Design review of a nanobody against a bacterial ferritin-like domain

The site on this bacterial ferritin-like domain-containing protein posed a problem of mixed chemistry. Its largely helical surface interleaved acids and bases with serines, aromatic rings and aliphatic side chains. A binder had to cover the nonpolar parts without stranding polar groups stripped of their water.

Target sequence: MVPSRNSSDKLIALLQLAYSGERAAAYAYRGHWQSVSDEHERDSIRGIEEDEWRHRQLVGEMLAGLGAEPNRRREVRATIIGRTLGLLCHVTGWLMPMYGAGKLESRNVKEYETAARLARDCGCVNLIDCLIEMAEVEWDHEKYFRSCVLSHRLGRRLSLWPQPPPRESIRSSYESESGGSLQDKSRNLCERATTGG

Starting nanobody: QVQLAETGGGLVQPGGARTLSCAASESIFRFIETGWYRQAPGKPRELVAEINKGGYTEYGDSLKGRFTISRDNAANTVNLQMNNLAPEDTALYYCNAFDTSKRKFGDYWGQGTQVTVSS

Folding the sequences together gives this model.
């Protein structure tokens, strides 16, 4: 019997991408919330930055548990891209950072859903609930930014990325495919990150 | 915690009209989105209408034109005007708000108000 090495390698590669992507996003969001004047928007986006750092911590723990390391070249690129985007938020106006953030978050939802499927395929069942929860958090972020863009006169004229499926479909779709509940096996990993948050 | 209270439900004749009102325990101006959903017995909850902080509205399929959502910031309510009601509009109607305050994102739901259109 051949182990699921192909699925494990794909999962590790995706988590390495996500790990560095969370760094880029977190630095970009830091510049983003610093560039907006509305107190409630600043608080919301600052919370999104905190969520990205928490997701990075979780993904880092997943990589370590799989015996893998972050991709160093991606880490360097992520730092440069994230800080550059953070600086650009100060000169591109209010709308464009909101649009870019929403598009990014939509992609992150799919990324974590794919990671959960790969985790199942390679037998890493202890990661699945946490990956699904991360996808649900990214869905909440996308909803926030989509609504921000649509609240703006010019934003309504932009061609938006496709609207994601309902939030509840993220978990129910996976549970239908896997034939069971995920709660008990993954609770400790996400609970540690939640209380650290 | 955010608390939402719906009023205005009841029995309505076919073709009739009704206005539902949702009052929030906190300023509705702070929610990025507020709206109305409904659930008929044995069916999943579905979107009726939602309105964001900037006034952009979205409606469930085939409800635009008959149903109108609005925010009344002075009264601190989100209102749903329903016209030309039919028996298929019979459902439990829920107020919803998406809160991003205190760095915790989430949907908040009211208890629901029943609208029954007699056949």
């Amino acid at each position: 019997m051949v182990p699921s090495r192909n699925s494990s390698d794909k999962l590790i590669a995706l988590l390495q991408l996500a790990y560095s992507g969370e760094r880029a996003a977190a630095y970009a969001y830091r510049g983003h919330w610093q560039s907006v004047s509305d107190e409630h928007e600043r608080d919301s986006i600052r919370g999104i930055e905190e969520d990205e750092w928490r997701h990075r911590q979780l993904v880092g723990e997943m990589l370590a548990g799989l015996g893998a390391e972050p991709n160093r070249r991606r880490e360097v690129r992520a730092t440069i891209i994230g800080r550059t985007l953070g600086l650009l938020c100060h000169v591109t106006g209010w709308l464009m950072p909101m649009y870019g953030a929403g598009k990014l978050e939509s992609r992150n939802v799919k990324e974590y859903e794919t990671a959960a499927r790969l985790a199942r395929d390679c037998g890493c069942v202890n990661l699945i609930d946490c990956l699904i929860e991360m996808a649900e958090v990214e869905w909440d972020h996308e909803k926030y930014f989509r609504s921000c863009v649509l609240s703006h006169r010019l934003g309504r004229r932009l061609s938006l990325w496709p609207q994601p499926p309902p939030r509840e479909s993220i978990r129910s779709s996976y549970e239908s495919e896997s034939g069971g509940s995920l709660q008990d096996k993954s609770r400790n990993l996400c609970e540690r990150a939640t209380t650290g948050g | 915690q955010v608390q939402l209270a719906e009023t205005g439900g009841g029995l309505v004749q076919p073709g009739g009209a009704r206005t539902l009102s949702c009052a929030a325990s906190e300023s509705i101006f702070r929610f990025i989105e507020t709206g109305w959903y409904r659930q008929a017995p044995g069916k999943p909850r579905e979107l009726v209408a939602e309105i964001n902080k900037g006034g952009y509205t979205e409606y469930g399929d085939s409800l635009k034109g008959r149903f109108t959502i609005s925010r009344d910031n002075a009264a601190n309510t989100v209102n749903l005007q329903m016209n030309n009601l039919a028996p298929e509009d019979t459902a439990l109607y829920y107020c919803n708000a998406f809160d991003t305050s205190k760095r915790k994102f989430g949907d908040y739901w009211g208890q629901g108000t029943q609208v029954t259109v007699s056949s």

All structures were modelled, and all effects on binding were predicted from them rather than measured. Numbering runs sequentially along each chain, without an antibody scheme. Mutations were always in the nanobody, and each mutant was compared with the template, the best design up to that point.

In the calculations, G54V with R103G appeared to compromise binding severely. In CDR2, the backbone of G54 had hydrogen-bonded to target R156. In CDR3, R103 had lain against target R46 and G47 and formed a salt bridge with target E50. The mutant found no reliable pose. Removing that bridge was a plausible cause, though the valine's share was unknown.

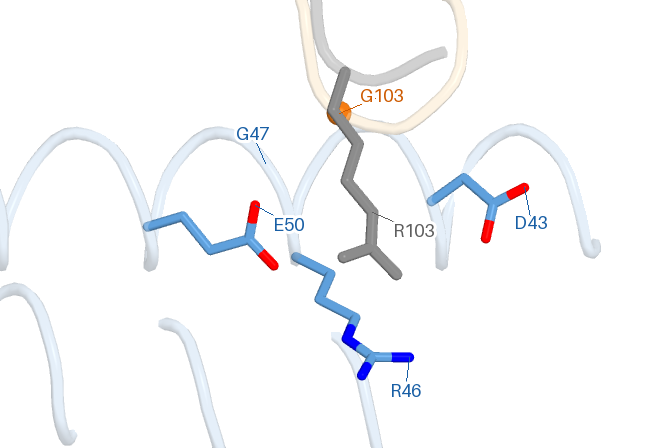
R103G near target D43, R46, G47 and E50, with the old side chain gray, the new one orange and target residues blue. Dashes in these pictures mark polar contacts in a single prediction; the text counts only contacts that most of the models share.

Next came Y56I with F98M, predicted to hurt binding badly. Y56 in CDR2 had rested on target L150 and R156, and F98 in CDR3 on target D140 and K143. The model could not place the mutant with confidence. Both replacements were hydrophobic, which suggested that a flat ring mattered at one position or both.

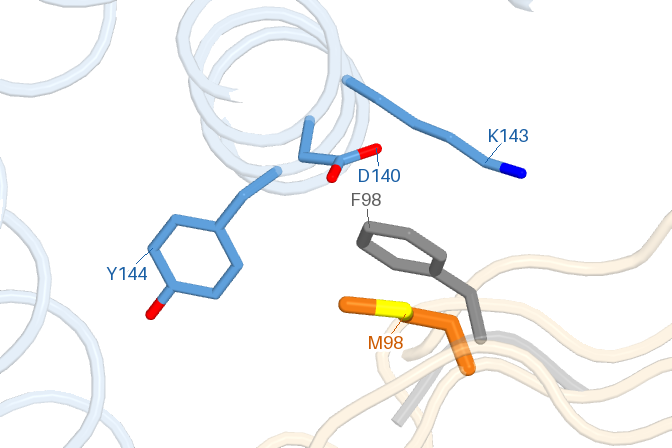
F98M beside target D140, K143 and Y144.

The T100M and R103V mutant was expected to bind far more weakly than the template. T100 in CDR3 had touched target Y144 and hydrogen-bonded to target S44 through both backbone and side chain. Methionine lacked the hydroxyl and valine lacked the charge, so either could have explained why no dependable complex emerged.

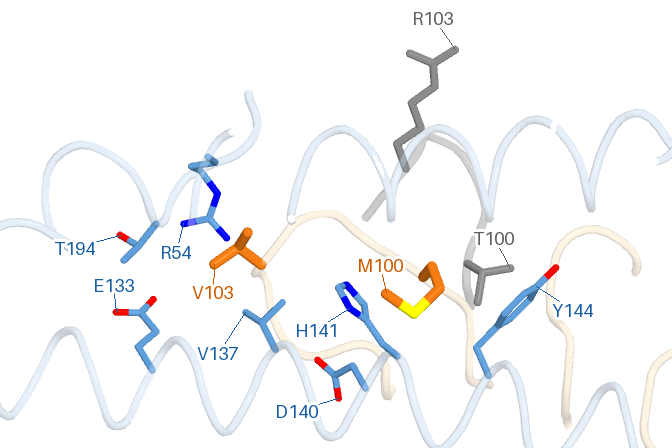
T100M and R103V, with target residues including D140, H141 and Y144.

For G54H with Y56E, the predicted consequence was a large loss. The binding mode became uncertain. Histidine added bulk where glycine had approached target R156. Glutamate might have paired with that arginine, but was a poor substitute for a ring against target L150.

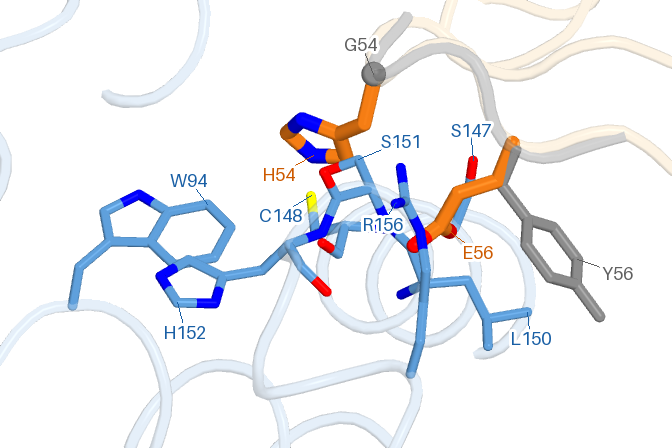
G54H and Y56E near target L150, S151 and R156.

The I32P and N52L mutant was built from the starting design and was computed to be the stronger binder. In CDR1, I32 had touched target S147 and C148, whereas proline made no persistent contact. In CDR2, N52 had hydrogen-bonded to the backbone of target S147, whereas leucine settled against target L150 and S151. The bond from G54 to target R156 also disappeared. Nonpolar packing may have outweighed the lost bonds, or proline may have stiffened its loop. This mutant became the template.

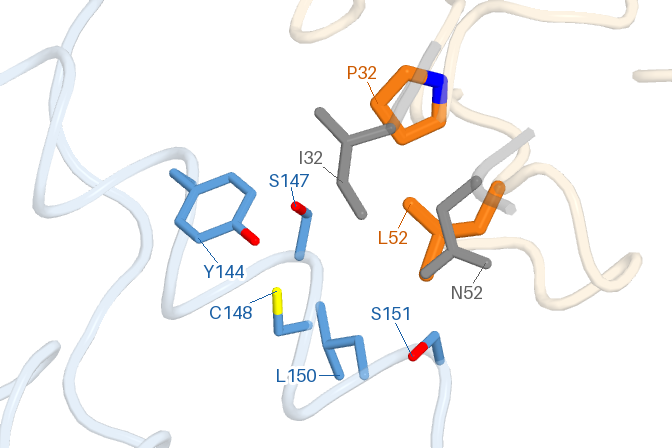
I32P and N52L near target Y144, S147, L150 and S151.

By calculation, E50W with D107Q appeared to be neutral. The nanobody's E50 had lacked a stable partner, and tryptophan only grazed target L150. In CDR3, D107 had brushed target W139, and glutamine brushed W139 and K143. Both positions seemed peripheral in this pose. New contacts elsewhere, including a backbone hydrogen bond from K102 to target D43, brought no net benefit, and the template was kept.

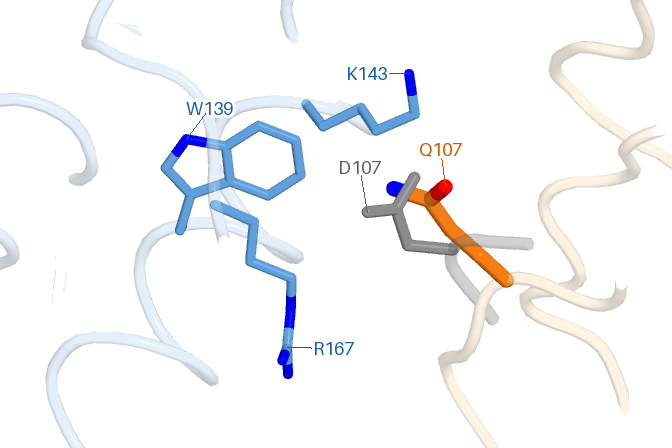
D107Q near target W139, K143 and R167.

Then came E33M with Y56K, predicted to weaken binding greatly. E33 in CDR1 had formed a salt bridge with target K143, and Y56 had leaned on target R156. No trustworthy pose remained. Methionine could not pair with the lysine, while the new lysine would have brought positive charge toward an arginine.

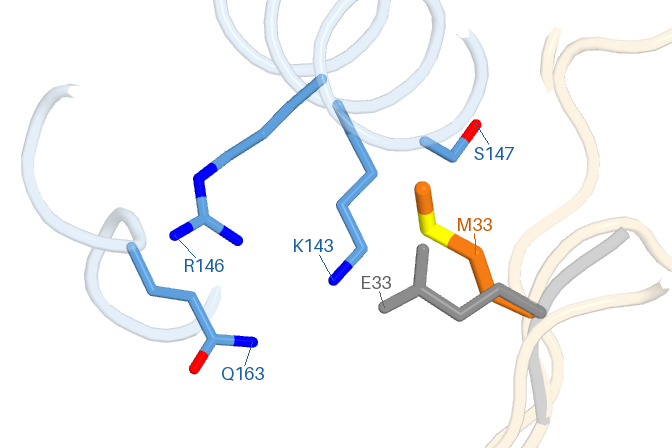
E33M near target K143, R146, S147 and Q163.

One would have expected the F31Y and R103G mutant to bind much less tightly, according to the model. F31 in CDR1 had held no lasting contact, but R103 had bridged target D43 and E50 despite the like charge of target R46 nearby. The mutant could not be positioned reliably, and the missing arginine was the likelier cause.

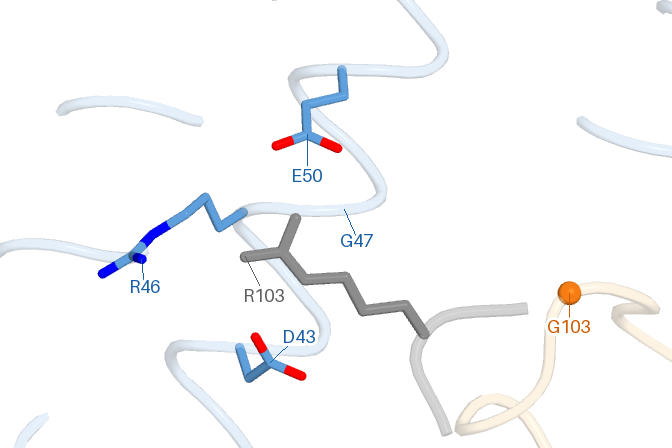
R103G near target D43, R46, G47 and E50.

The computed effect of E33T with T100L was a loss. T33 exchanged the salt bridge to target K143 for a hydrogen bond to target S147. Where T100 had touched target Y144, leucine also reached target I48, D140 and H141. However, the pose shifted and the nanobody's F105 lost contact with target I48. The larger leucine may have competed with that phenylalanine for space.

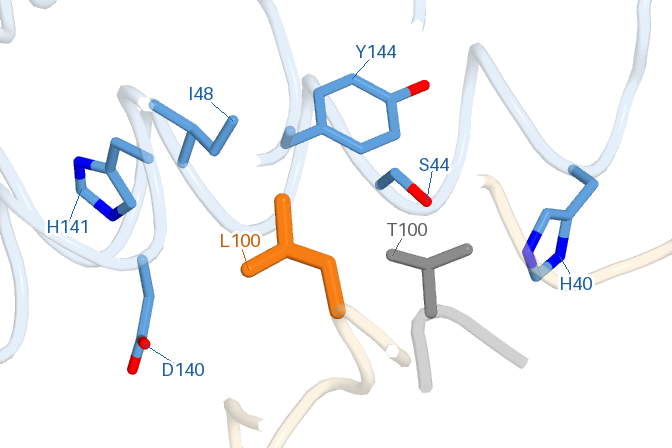
T100L among target S44, I48, D140, H141 and Y144.

The S101G and F105L mutant, made from the same template, was predicted to be by far the weaker binder. Within CDR3, S101 had no regular partner, while F105 had nestled among target S44, I48, D140 and Y144. The complex became ill-defined. Leucine may have underfilled that space, and glycine may have loosened the loop.

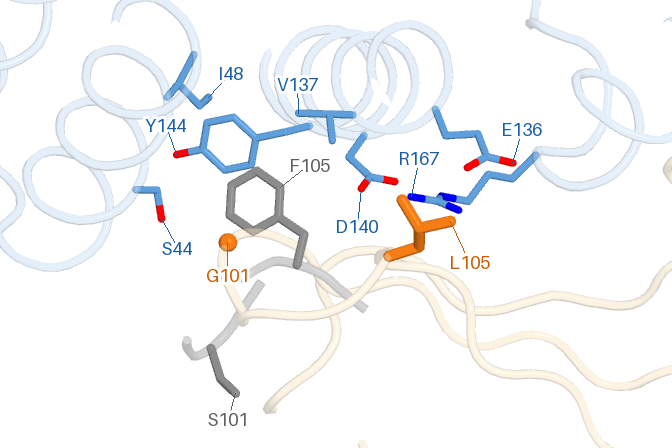
S101G and F105L, with target residues including S44, I48, D140 and Y144.

In the calculations, E33N with G54V appeared to boost binding. N33 gave up the salt bridge to target K143 and hydrogen-bonded to target S147. V54 packed against target S151, where glycine had offered no steady contact. The gain came despite the nanobody's D107 now lying near the like charge of target D140. The bridge from position 33 thus seemed dispensable, and the earlier loss with G54V more likely reflected R103G, although the template had changed since. Both mutations were carried forward.

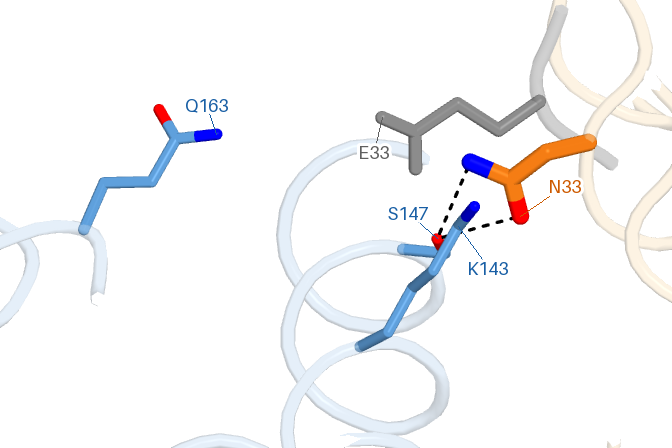
E33N near target K143, S147 and Q163.

Next was Y56D with F98W, predicted to damage binding heavily. Y56 had covered target L150 and R156, and F98 had fitted against target D140, K143 and Y144. No convincing pose was found. Aspartate removed most of the packing surface at 56, while tryptophan may have been too large at 98.

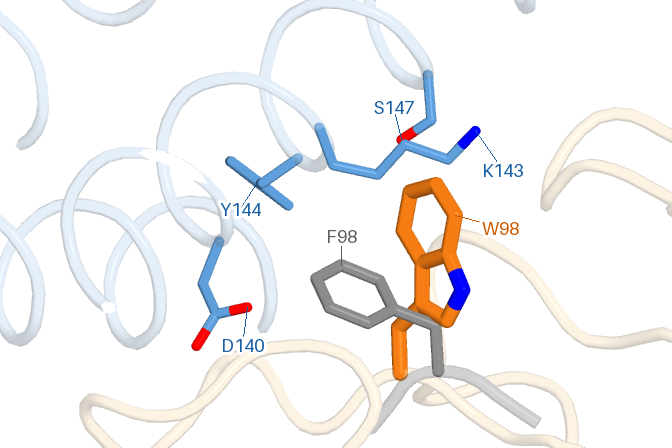
F98W beside target D140, K143, Y144 and S147.

The F105Y and D107Y mutant was expected to bind far more weakly. F105 had been surrounded by target S44, I48, D140, H141 and Y144, and D107 had formed a salt bridge with target K143. The mutant's placement was unresolved. Since D107Q had been tolerated on an earlier template, a crowded hydroxyl at 105 was a reasonable suspect, though bulk at 107 could also have contributed.

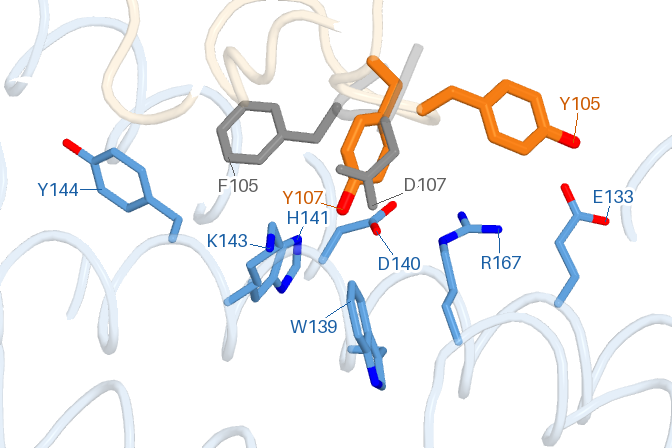
F105Y and D107Y, with target residues including W139, D140, K143 and Y144.

For L52N with K53R, the predicted result was a steep loss. L52 had packed against target S147 and L150, whereas the restored asparagine hydrogen-bonded to target S147 and S151. Lysine and arginine at 53 both only skimmed target H40. Even a new salt bridge from the nanobody's E50 to target K143 did not compensate. Together with the earlier N52L mutant, this suggested that nonpolar cover of target L150 was worth more than serine hydrogen bonds.

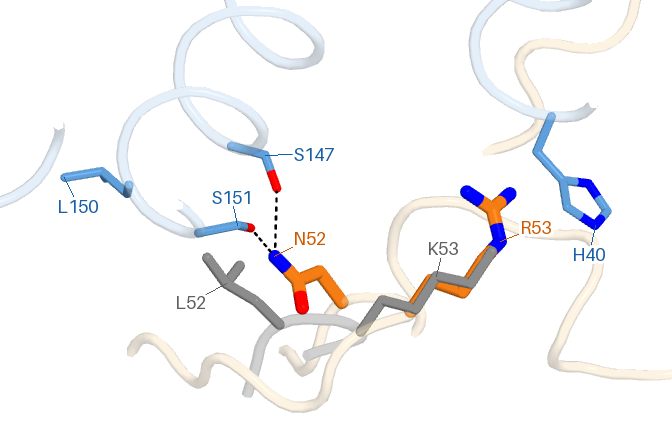
L52N and K53R near target H40, S147, L150 and S151.

The T34M and T57A mutant was built from the template and modelled as the stronger binder. Neither position, in CDR1 and CDR2 respectively, held a steady target contact before or after, so direct contacts did not explain the gain. Elsewhere, framework Y37 met target P166, framework R45 formed a salt bridge with target E168, and the nanobody's E50 paired with target K143. D107 no longer sat near target D140, while P32 lost a contact with target Y144 and T100 a hydrogen bond to target S44. The mutations may have adjusted how the loops sat, and both were kept.

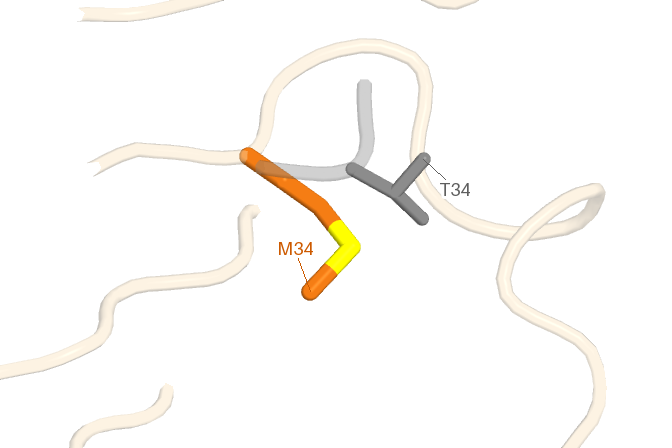
T34M, with no target residue close enough to be drawn.

That mutant was the best overall, carrying I32P, E33N, T34M, N52L, G54V and T57A. It was predicted to bind far better than the start, with a confidently modelled interface.

Final nanobody: QVQLAETGGGLVQPGGARTLSCAASESIFRFPNMGWYRQAPGKPRELVAEILKVGYAEYGDSLKGRFTISRDNAANTVNLQMNNLAPEDTALYYCNAFDTSKRKFGDYWGQGTQVTVSS

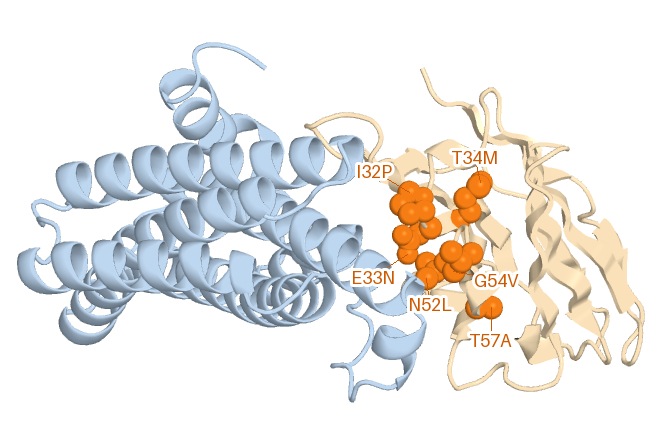
The final complex, with the target pale blue, the nanobody pale orange and side chains differing from the start as orange spheres.

The predictions favored a nanobody with phenylalanines at 98 and 105, flanking target D140 and Y144, and a small threonine at 100. They favored arginine at 103 for target D43 and E50, and a nonpolar CDR2 patch of L52, V54 and Y56 over target L150, S151 and R156. Asparagine at 33 suited target S147, while the nanobody's R45, E50 and E58 complemented target E168, K143 and R146, respectively. The changes to avoid were removing the charge at 103, resizing the phenylalanines, enlarging 100, making 52 polar, and replacing Y56 with an aliphatic or charged residue. Because mutations always came in pairs, each preference remained an inference.